Nanobody variants against N(4)-acetylcytidine amidohydrolase

The target is N(4)-acetylcytidine amidohydrolase from Gammaproteobacteria.

Target sequence: MDKITFFTRMERQILSGKKTATIRNKSESHYFAGQIVEAFTLEDSRKICQLEILGIESVEFEQLSRVHAKAENLPFVFMLKWILRKIYPTENSLYFIRFRVVEN

Starting nanobody, numbered sequentially along the chain: EVQLVESGGGLVQPGGSLTLSCAASGSSIKDYKMAWYRQAPGKKRELVAGITEEGRTPYMDSVKGRFTISRDNAKNSVYLQMNSLRAEDTAVYYCAAKLLEPGYGTKAYWGQGTLVTVSS

Structure prediction before any mutation:
């Protein structure tokens, strides 16, 4: 089963359904709609849950909008852009990966 | 832009094997994510196996170890080797293609499907 990692501070947002997407660069975009993945914390590799990938779409950094910020559980687009530039300082072609928590 | 045609479906006994083929035309598939989906009567379409442009191959749990997806970019084709077939594998199998590049849209392309029936 393929894996996906998140910062530990994202765990509660994911489990509660408030965070319903993640935005990644090309190297971390290797998922398919309908795929089940195991979510882990990045810092200590602890299993969070299983996620179903609902869809994957390309997005340019300049085209990020309130839809993307809401799915990332952020109140403002500028916060999303700032965070993404810390992670991906020069990358403009990004991937919007939507998911839901799979109940066991 | 991409046309997909599946073949290789048919009737097979439980425990048997089939190879599905997906021939693509209109564009090279080398940069596409390719996948097989299946839909049984009255059920939701589900991902069976995928293969990325780099060759990573996720499988649904119930087919792991029994099914193998592969691609041959030179032949512009994708294959699904299905072994140890079970009655629950009975479905229409669809080939799908998606290009995740800026300026190329986000549309998935689908074949018309090939029927696989696993029955004694």
């Amino acid at each position: 089963m393929d894996k996906i990692t998140f910062f530990t501070r994202m765990e509660r947002q994911i489990l509660s359904g408030k965070k319903t997407a993640t935005i990644r660069n090309k190297s971390e975009s290797h998922y398919f709609a309908g795929q089940i993945v195991e979510a882990f914390t990045l810092e200590d590799s602890r299993k969070i849950c299983q996620l179903e990938i609902l869809g994957i779409e390309s997005v340019e950094f300049e085209q990020l909008s309130r839809v993307h910020a809401k799915a990332e559980n952020l109140p403002f687009v500028f916060m999303l852009k700032w965070i993404l530039r810390k992670i991906y300082p020069t990358e403009n072609s990004l991937y919007f990966i939507r998911f839901r928590v799979v109940e066991n | 832009e991409v046309q997909l045609v599946e073949s290789g479906g048919g009737l097979v006994q439980p425990g048997g094997s089939l190879t599905l083929s997906c021939a693509a035309s209109g564009s090279s598939i080398k940069d596409y994510k390719m996948a097989w989906y299946r839909q049984a009567p009255g059920k939701k379409r589900e991902l069976v196996a995928g293969i990325t442009e780099e060759g990573r191959t996720p499988y649904m749990d119930s087919v792991k170890g029994r099914f193998t997806i592969s691609r041959d970019n030179a032949k512009n084709s994708v294959y699904l080797q299905m072994n140890s077939l079970r009655a629950e594998d009975t479905a229409v199998y669809y080939c799908a293609a998606k290009l995740l590049e800026p300026g190329y849209g986000t549309k998935a392309y689908w074949g018309q499907g090939t029927l696989v029936t696993v029955s004694s």

All structures and binding effects described here are predicted by computation, not measured in a laboratory.

1. A change is made to the binder: Lys33 to Tyr, in CDR1. The predicted outcome for binding is a large decline. The lysine lies against target Phe32, whereas the variant has no reliable pose, suggesting that a rigid ring fits this spot less well than a flexible chain. The starting design remains the running best.

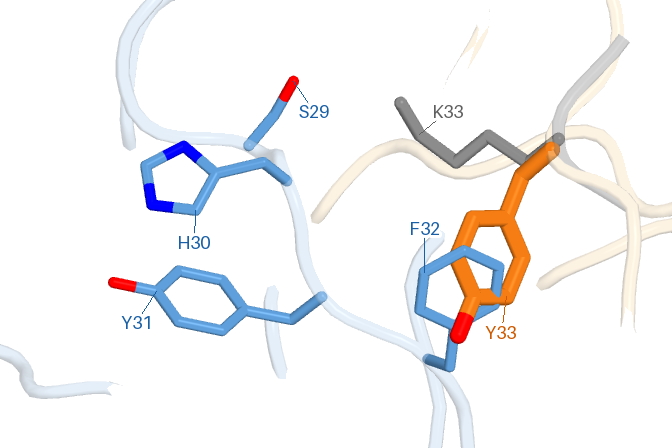
Lys33 to Tyr on the earlier pose, with the old side chain gray, the new one orange, and target Ser29, His30, Tyr31 and Phe32 blue. In every panel, a dashed line is a polar contact in that particular model; the text follows the consensus of the predictions, so the two can differ.

2. There is reason to expect that Glu53 to Met and Pro58 to Val in CDR2, with Leu100 to Tyr in CDR3, make binding much weaker. Methionine cannot keep the salt bridge to target Lys26, and binder Lys98 loses its hydrogen bond to the backbone of target Ile56. Val58 and Tyr100 retain their predecessors' packing partners, but no edit can be judged separately.

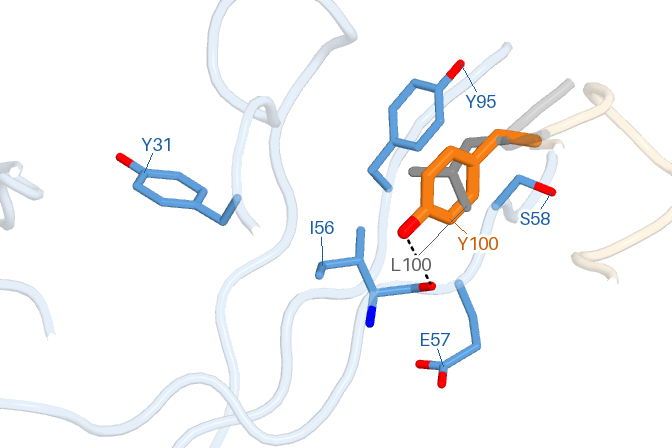
Leu100 to Tyr beside target Ile56, Glu57 and Tyr95.

3. With Lys33 to Ser and, in CDR3, Lys98 to Tyr, the binder is predicted to bind far less tightly. The lysines supply packing on target Phe32, a hydrogen bond to target Ile56 and a salt bridge to target Glu57. Replacing both may loosen two loops at once, though the variant cannot be placed with confidence.

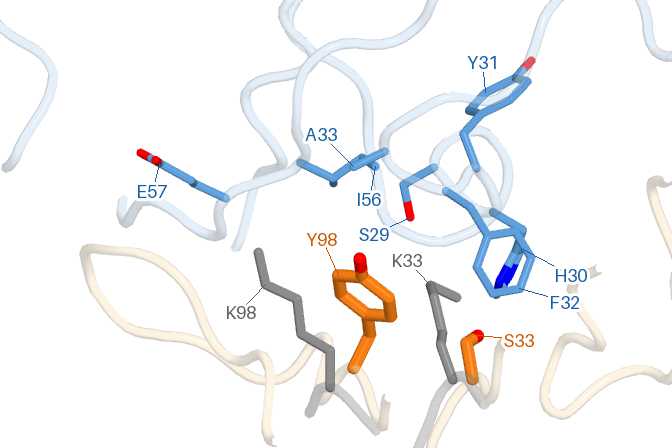
Lys33 to Ser and Lys98 to Tyr, with target Phe32, Ile56 and Glu57.

4. Adding Tyr104 to Lys, in CDR3, should make predicted binding tighter. Neither residue holds a steady contact with the target, so direct contacts do not explain the gain. One possibility is that a positive charge suits a loop lying near target Glu57 and Glu60. This variant becomes the running best.

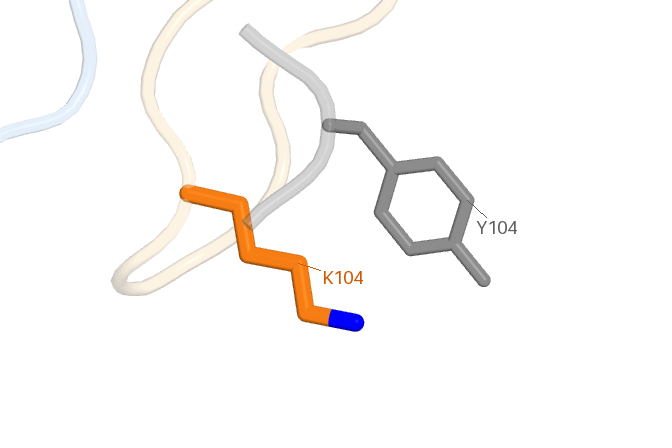
Tyr104 to Lys, with the earlier binder laid onto the new pose and no target residue near enough to draw.

5. Two changes are made to CDR2: Ile51 to Tyr and Pro58 to Asn. The computed outcome is a steep decline in binding. Ile51 only grazes target Phe32, while Pro58 rests against target Phe32 and Gln35. The variant has no dependable pose; extra bulk at 51 or the loss of proline's nonpolar ring could be responsible.

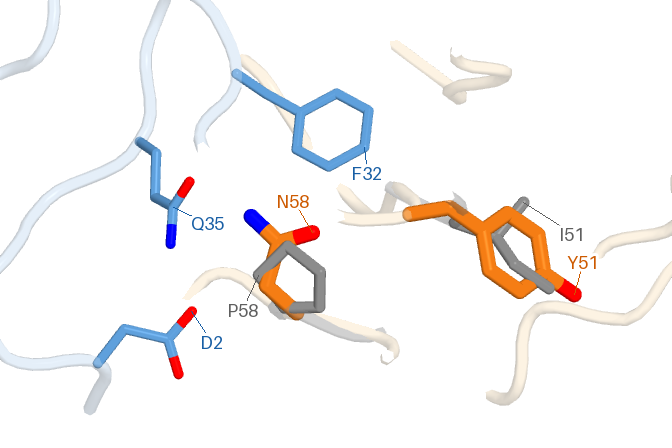
Ile51 to Tyr and Pro58 to Asn on the earlier pose, with target Asp2, Phe32 and Gln35.

6. There is reason to expect that Pro102 to Asn, in CDR3, leaves binding about the same. Proline packs against target Ser93, whereas asparagine only brushes target Glu60 and Ser93, and binder Arg56 loses its hydrogen bond to target His30. These losses seem to cost little here. The running best keeps Pro102.

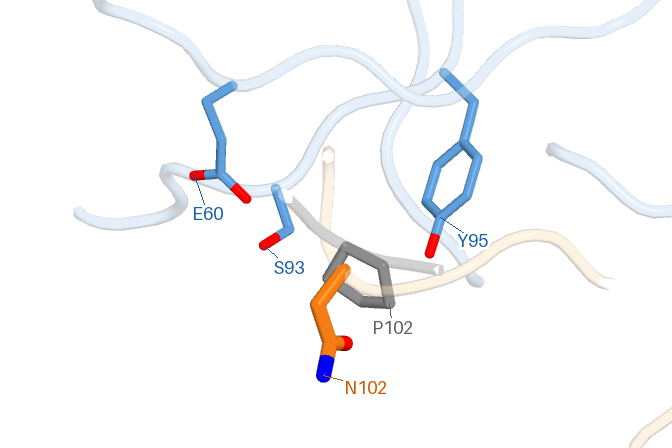
Pro102 to Asn near target Glu60, Ser93 and Tyr95.

7. With Lys33 to Trp, Lys98 to Met and Gly103 to Lys, the modelled binder holds the target much less tightly. Tryptophan spreads across target His30, Tyr31, Phe32 and Ile56. In CDR3, however, hydrogen bonds to target Ile56 and Glu60 give way to Met98 packing on target Phe32 and Lys103 on target Glu60. The added packing apparently fails to replace those bonds.

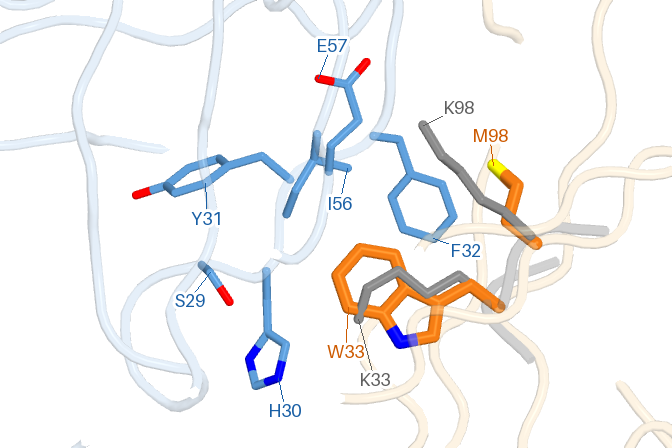
Lys33 to Trp and Lys98 to Met, with target His30, Tyr31, Phe32 and Ile56.

8. Adding Glu53 to Asp, Pro58 to Val and Lys98 to Gln is expected to tighten binding. The shorter Asp53 gives up the salt bridge to target Lys26, Val58 keeps proline's packing partners, and Gln98 preserves the bond to the backbone of target Ile56. Binder Arg56 loses its bond to target His30, but binder Lys33 gains hydrogen bonds to the backbone of target Ser29 and Tyr31, which may account for the improvement. All three edits enter the running best together.

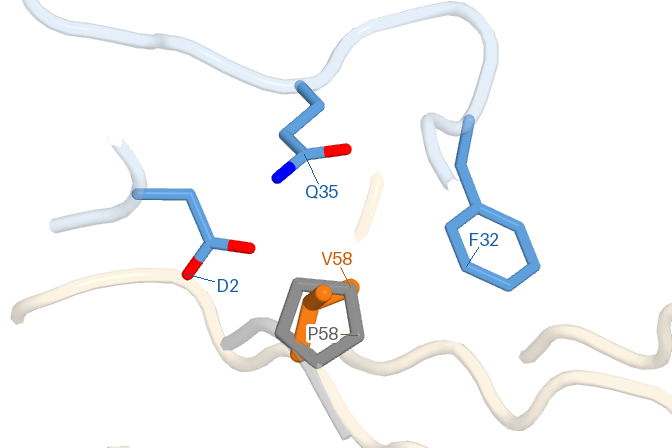
Pro58 to Val beside target Asp2, Phe32 and Gln35.

9. A change is made to CDR2: Gly50 to Val. The predicted outcome is a large drop in binding. Glycine sits just within reach of target Phe32, and the variant finds no convincing pose. A branched side chain probably takes space that the target's ring needs.

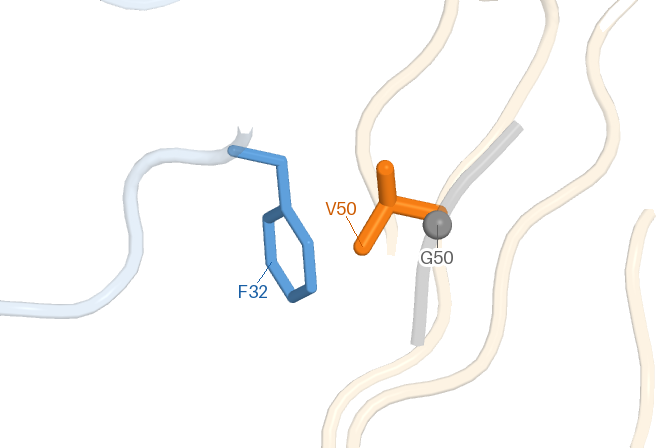
Gly50 to Val next to target Phe32.

10. There is reason to expect that Arg56 to Ser in CDR2, with Gly105 to Leu in CDR3, makes binding weaker. Serine hardly reaches target His30, where arginine packs, and Leu105 loses glycine's faint contact with target Ser58. Binder Leu100 also leaves target Glu57, and binder Thr106 loses its bond to target Ser58. New contacts, from binder Glu54 to target Lys26 and binder Asp61 to target Met1, seem not to compensate.

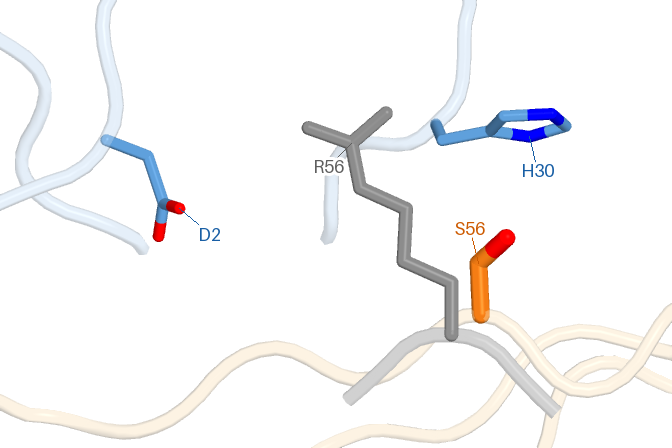
Arg56 to Ser, with target Asp2 and His30.

11. With Asp53 to Tyr, Gln98 to Tyr and Pro102 to Gln, the binder is predicted to bind much less tightly. All three new residues merely skim the target. The hydrogen bond from 98 to target Ile56 disappears, and binder Leu100 lifts off target Ile56 and Glu57, suggesting that CDR3 no longer sits well on this strand.

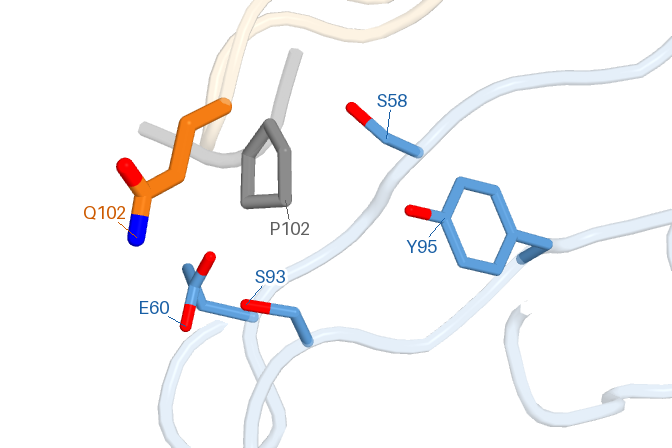
Pro102 to Gln near target Ser58, Glu60 and Ser93.

12. Adding Asp53 to Tyr alone should make little difference to predicted binding. Tyrosine packs against and hydrogen-bonds to target Lys26, which aspartate scarcely reaches, while binder Lys33 loses its bond to target Ser29. This points to the CDR3 edits as the likelier cause of the decline in variant 11. The running best keeps Asp53.

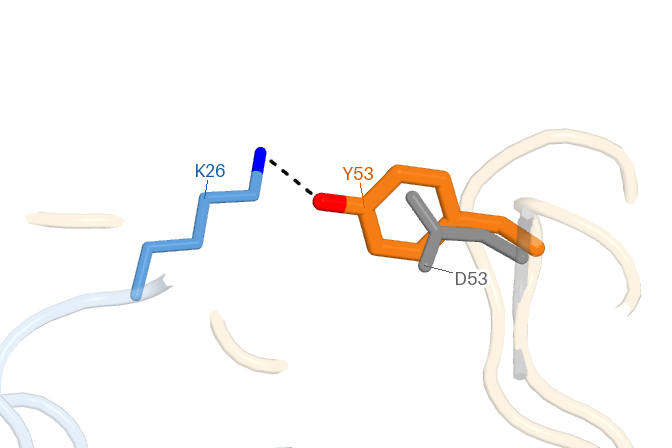
Asp53 to Tyr beside target Lys26.

13. Two changes are made to the binder: Val58 to Phe and Pro102 to Leu. The computed outcome for binding is a sharp decline. Both larger residues keep the old partners, and Leu102 adds target Glu60. Yet binder Ala35, Thr52 and Leu100 lose their packing on target Phe32, His30 and Glu57, respectively, so the added bulk may prop the surfaces apart.

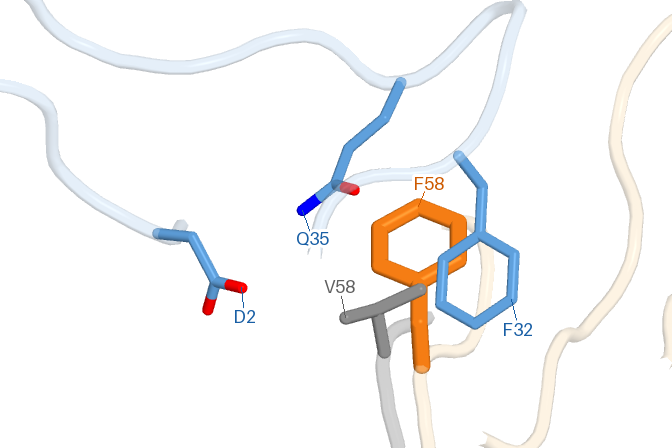
Val58 to Phe, with target Asp2, Phe32 and Gln35.

14. There is reason to expect that Val58 to Pro and Gly105 to Pro make binding stronger. The restored Pro58 lies against target Phe32 and Gln35, as valine does, and binder Arg56 regains its hydrogen bond to target His30. Pro105 has no lasting target contact, where glycine grazes target Ser58. Proline restricts the backbone, so either edit might help by steadying its loop. Both join the running best.

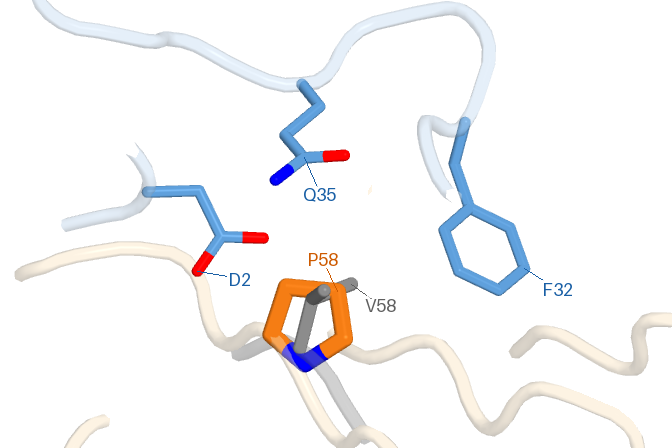
Val58 to Pro beside target Asp2, Phe32 and Gln35.

15. With Lys104 to Asn, the modelled binder appears to bind less tightly. Either residue hydrogen-bonds to target Ser58 through its own backbone, but binder Leu100 now loses its packing on target Glu57. Lysine outranks both tyrosine and asparagine here, consistent with a longer-range attraction to the target's nearby glutamates.

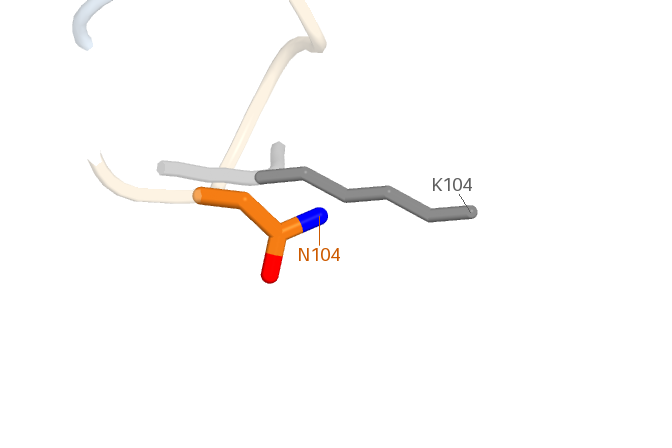
Lys104 to Asn, with no target residue near enough to draw.

16. Adding Ala35 to Asp in CDR1, Gly50 to Met and Pro102 to Leu is expected to weaken binding greatly. Ala35 and Gly50 border target Phe32, and Pro102 meets target Ser93; the variant has no trustworthy pose. A charge and a long side chain beside the target's aromatic ring are plausible causes, though neither is isolated.

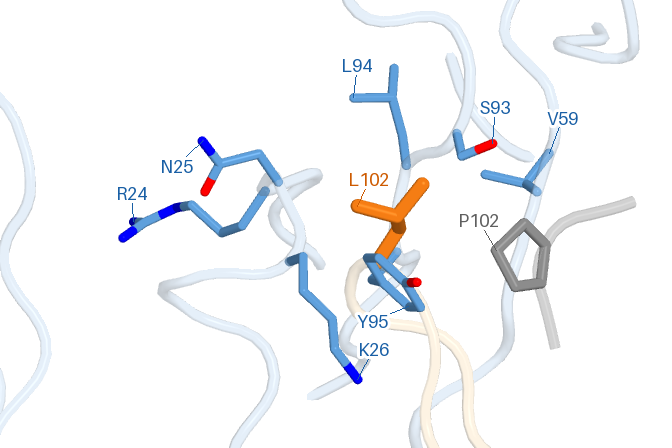
Pro102 to Leu on the earlier pose, with target residues including Val59, Ser93 and Tyr95.

17. A change is made to the binder: Gly50 to Tyr. The predicted outcome for binding is a large decline. Glycine's light touch on target Phe32 gives way to a complex that cannot be modelled reliably. As in variant 9, crowding is the likely reason.

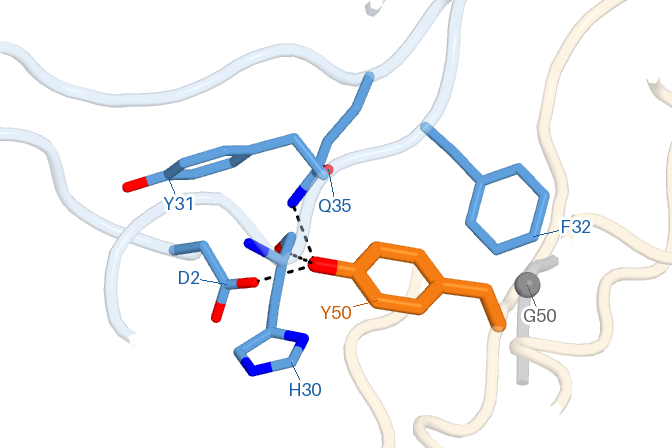
Gly50 to Tyr, with target His30, Tyr31, Phe32 and Gln35.

18. There is reason to expect that Gly50 to Val, now made on the current running best, leaves binding much weaker. Valine packs directly against target Phe32, but binder Thr52 and Pro58 lose that ring, and binder Lys33 loses its bond to target Tyr31. Although binder Tyr37 and Gln98 also pick up the ring, the valine seems to push it out of its favored position.

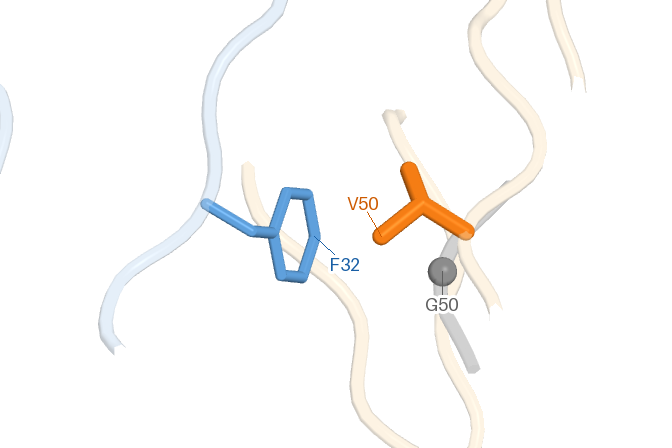
Gly50 to Val beside target Phe32.

19. With Arg56 to Ser and Leu100 to His, the binder is predicted to bind far less tightly. Serine loses both the hydrogen bond and the packing with target His30. The more polar His100 keeps target Ile56 and Tyr95 but not Glu57. Binder Gln98 loses its bond to target Ile56, and binder Thr106 its contacts with target Glu57 and Ser58, suggesting that both CDR2 and CDR3 loosen.

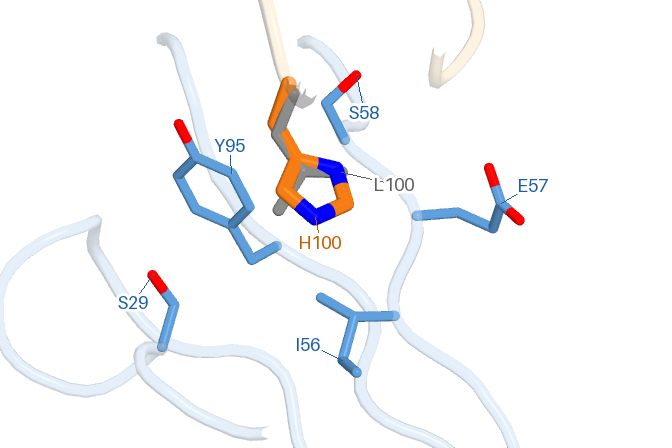
Leu100 to His, with target Ile56, Glu57, Ser58 and Tyr95.

The best design overall is variant 14, which has a confidently modelled interface and is predicted to bind far better than the start. It carries Glu53 to Asp, Lys98 to Gln, Tyr104 to Lys and Gly105 to Pro.

Final sequence: EVQLVESGGGLVQPGGSLTLSCAASGSSIKDYKMAWYRQAPGKKRELVAGITDEGRTPYMDSVKGRFTISRDNAKNSVYLQMNSLRAEDTAVYYCAAQLLEPGKPTKAYWGQGTLVTVSS

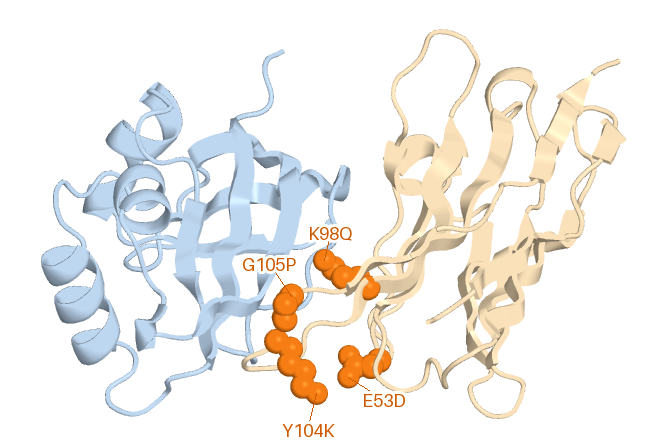
The final complex, with the target pale blue, the binder pale orange and the side chains that differ from the start as orange spheres.

The predictions favor a binder that fits closely around target Phe32, using Lys33, Ala35, Thr52, Pro58 and framework Leu47, with Gly50 apparently leaving room for the ring. Polar groups secure the same target loop: binder Lys33 bonds to the backbone of target Ser29 and Tyr31, framework Tyr37 to that of target Ala33, and binder Arg56 to target His30. Binder position 53 is more tolerant, with aspartate and tyrosine faring about equally.

Along the target strand from Ile56 to Glu60, the predictions favor a flexible hydrogen-bond donor such as glutamine at binder position 98, and a nonpolar leucine at 100. The backbone of binder Glu101, Gly103 and Lys104 bonds to target Ser58 and Glu60, while binder Thr106 adds packing and another hydrogen bond. Lysine is preferred at 104, possibly for its charge, and proline suits 105, though it is tested only alongside the return of Pro58.

The clearest things to avoid in the binder are a side chain of valine's size or larger at 50 and tyrosine at 33. On the less direct evidence of combined edits, the predictions also disfavor aspartate at 35, serine at 56, phenylalanine or asparagine at 58, tyrosine or methionine at 98, and aromatic rings at 100. They favor preserving the fit around target Phe32 and the hydrogen bonds to the target's backbone over adding bulk for extra contact.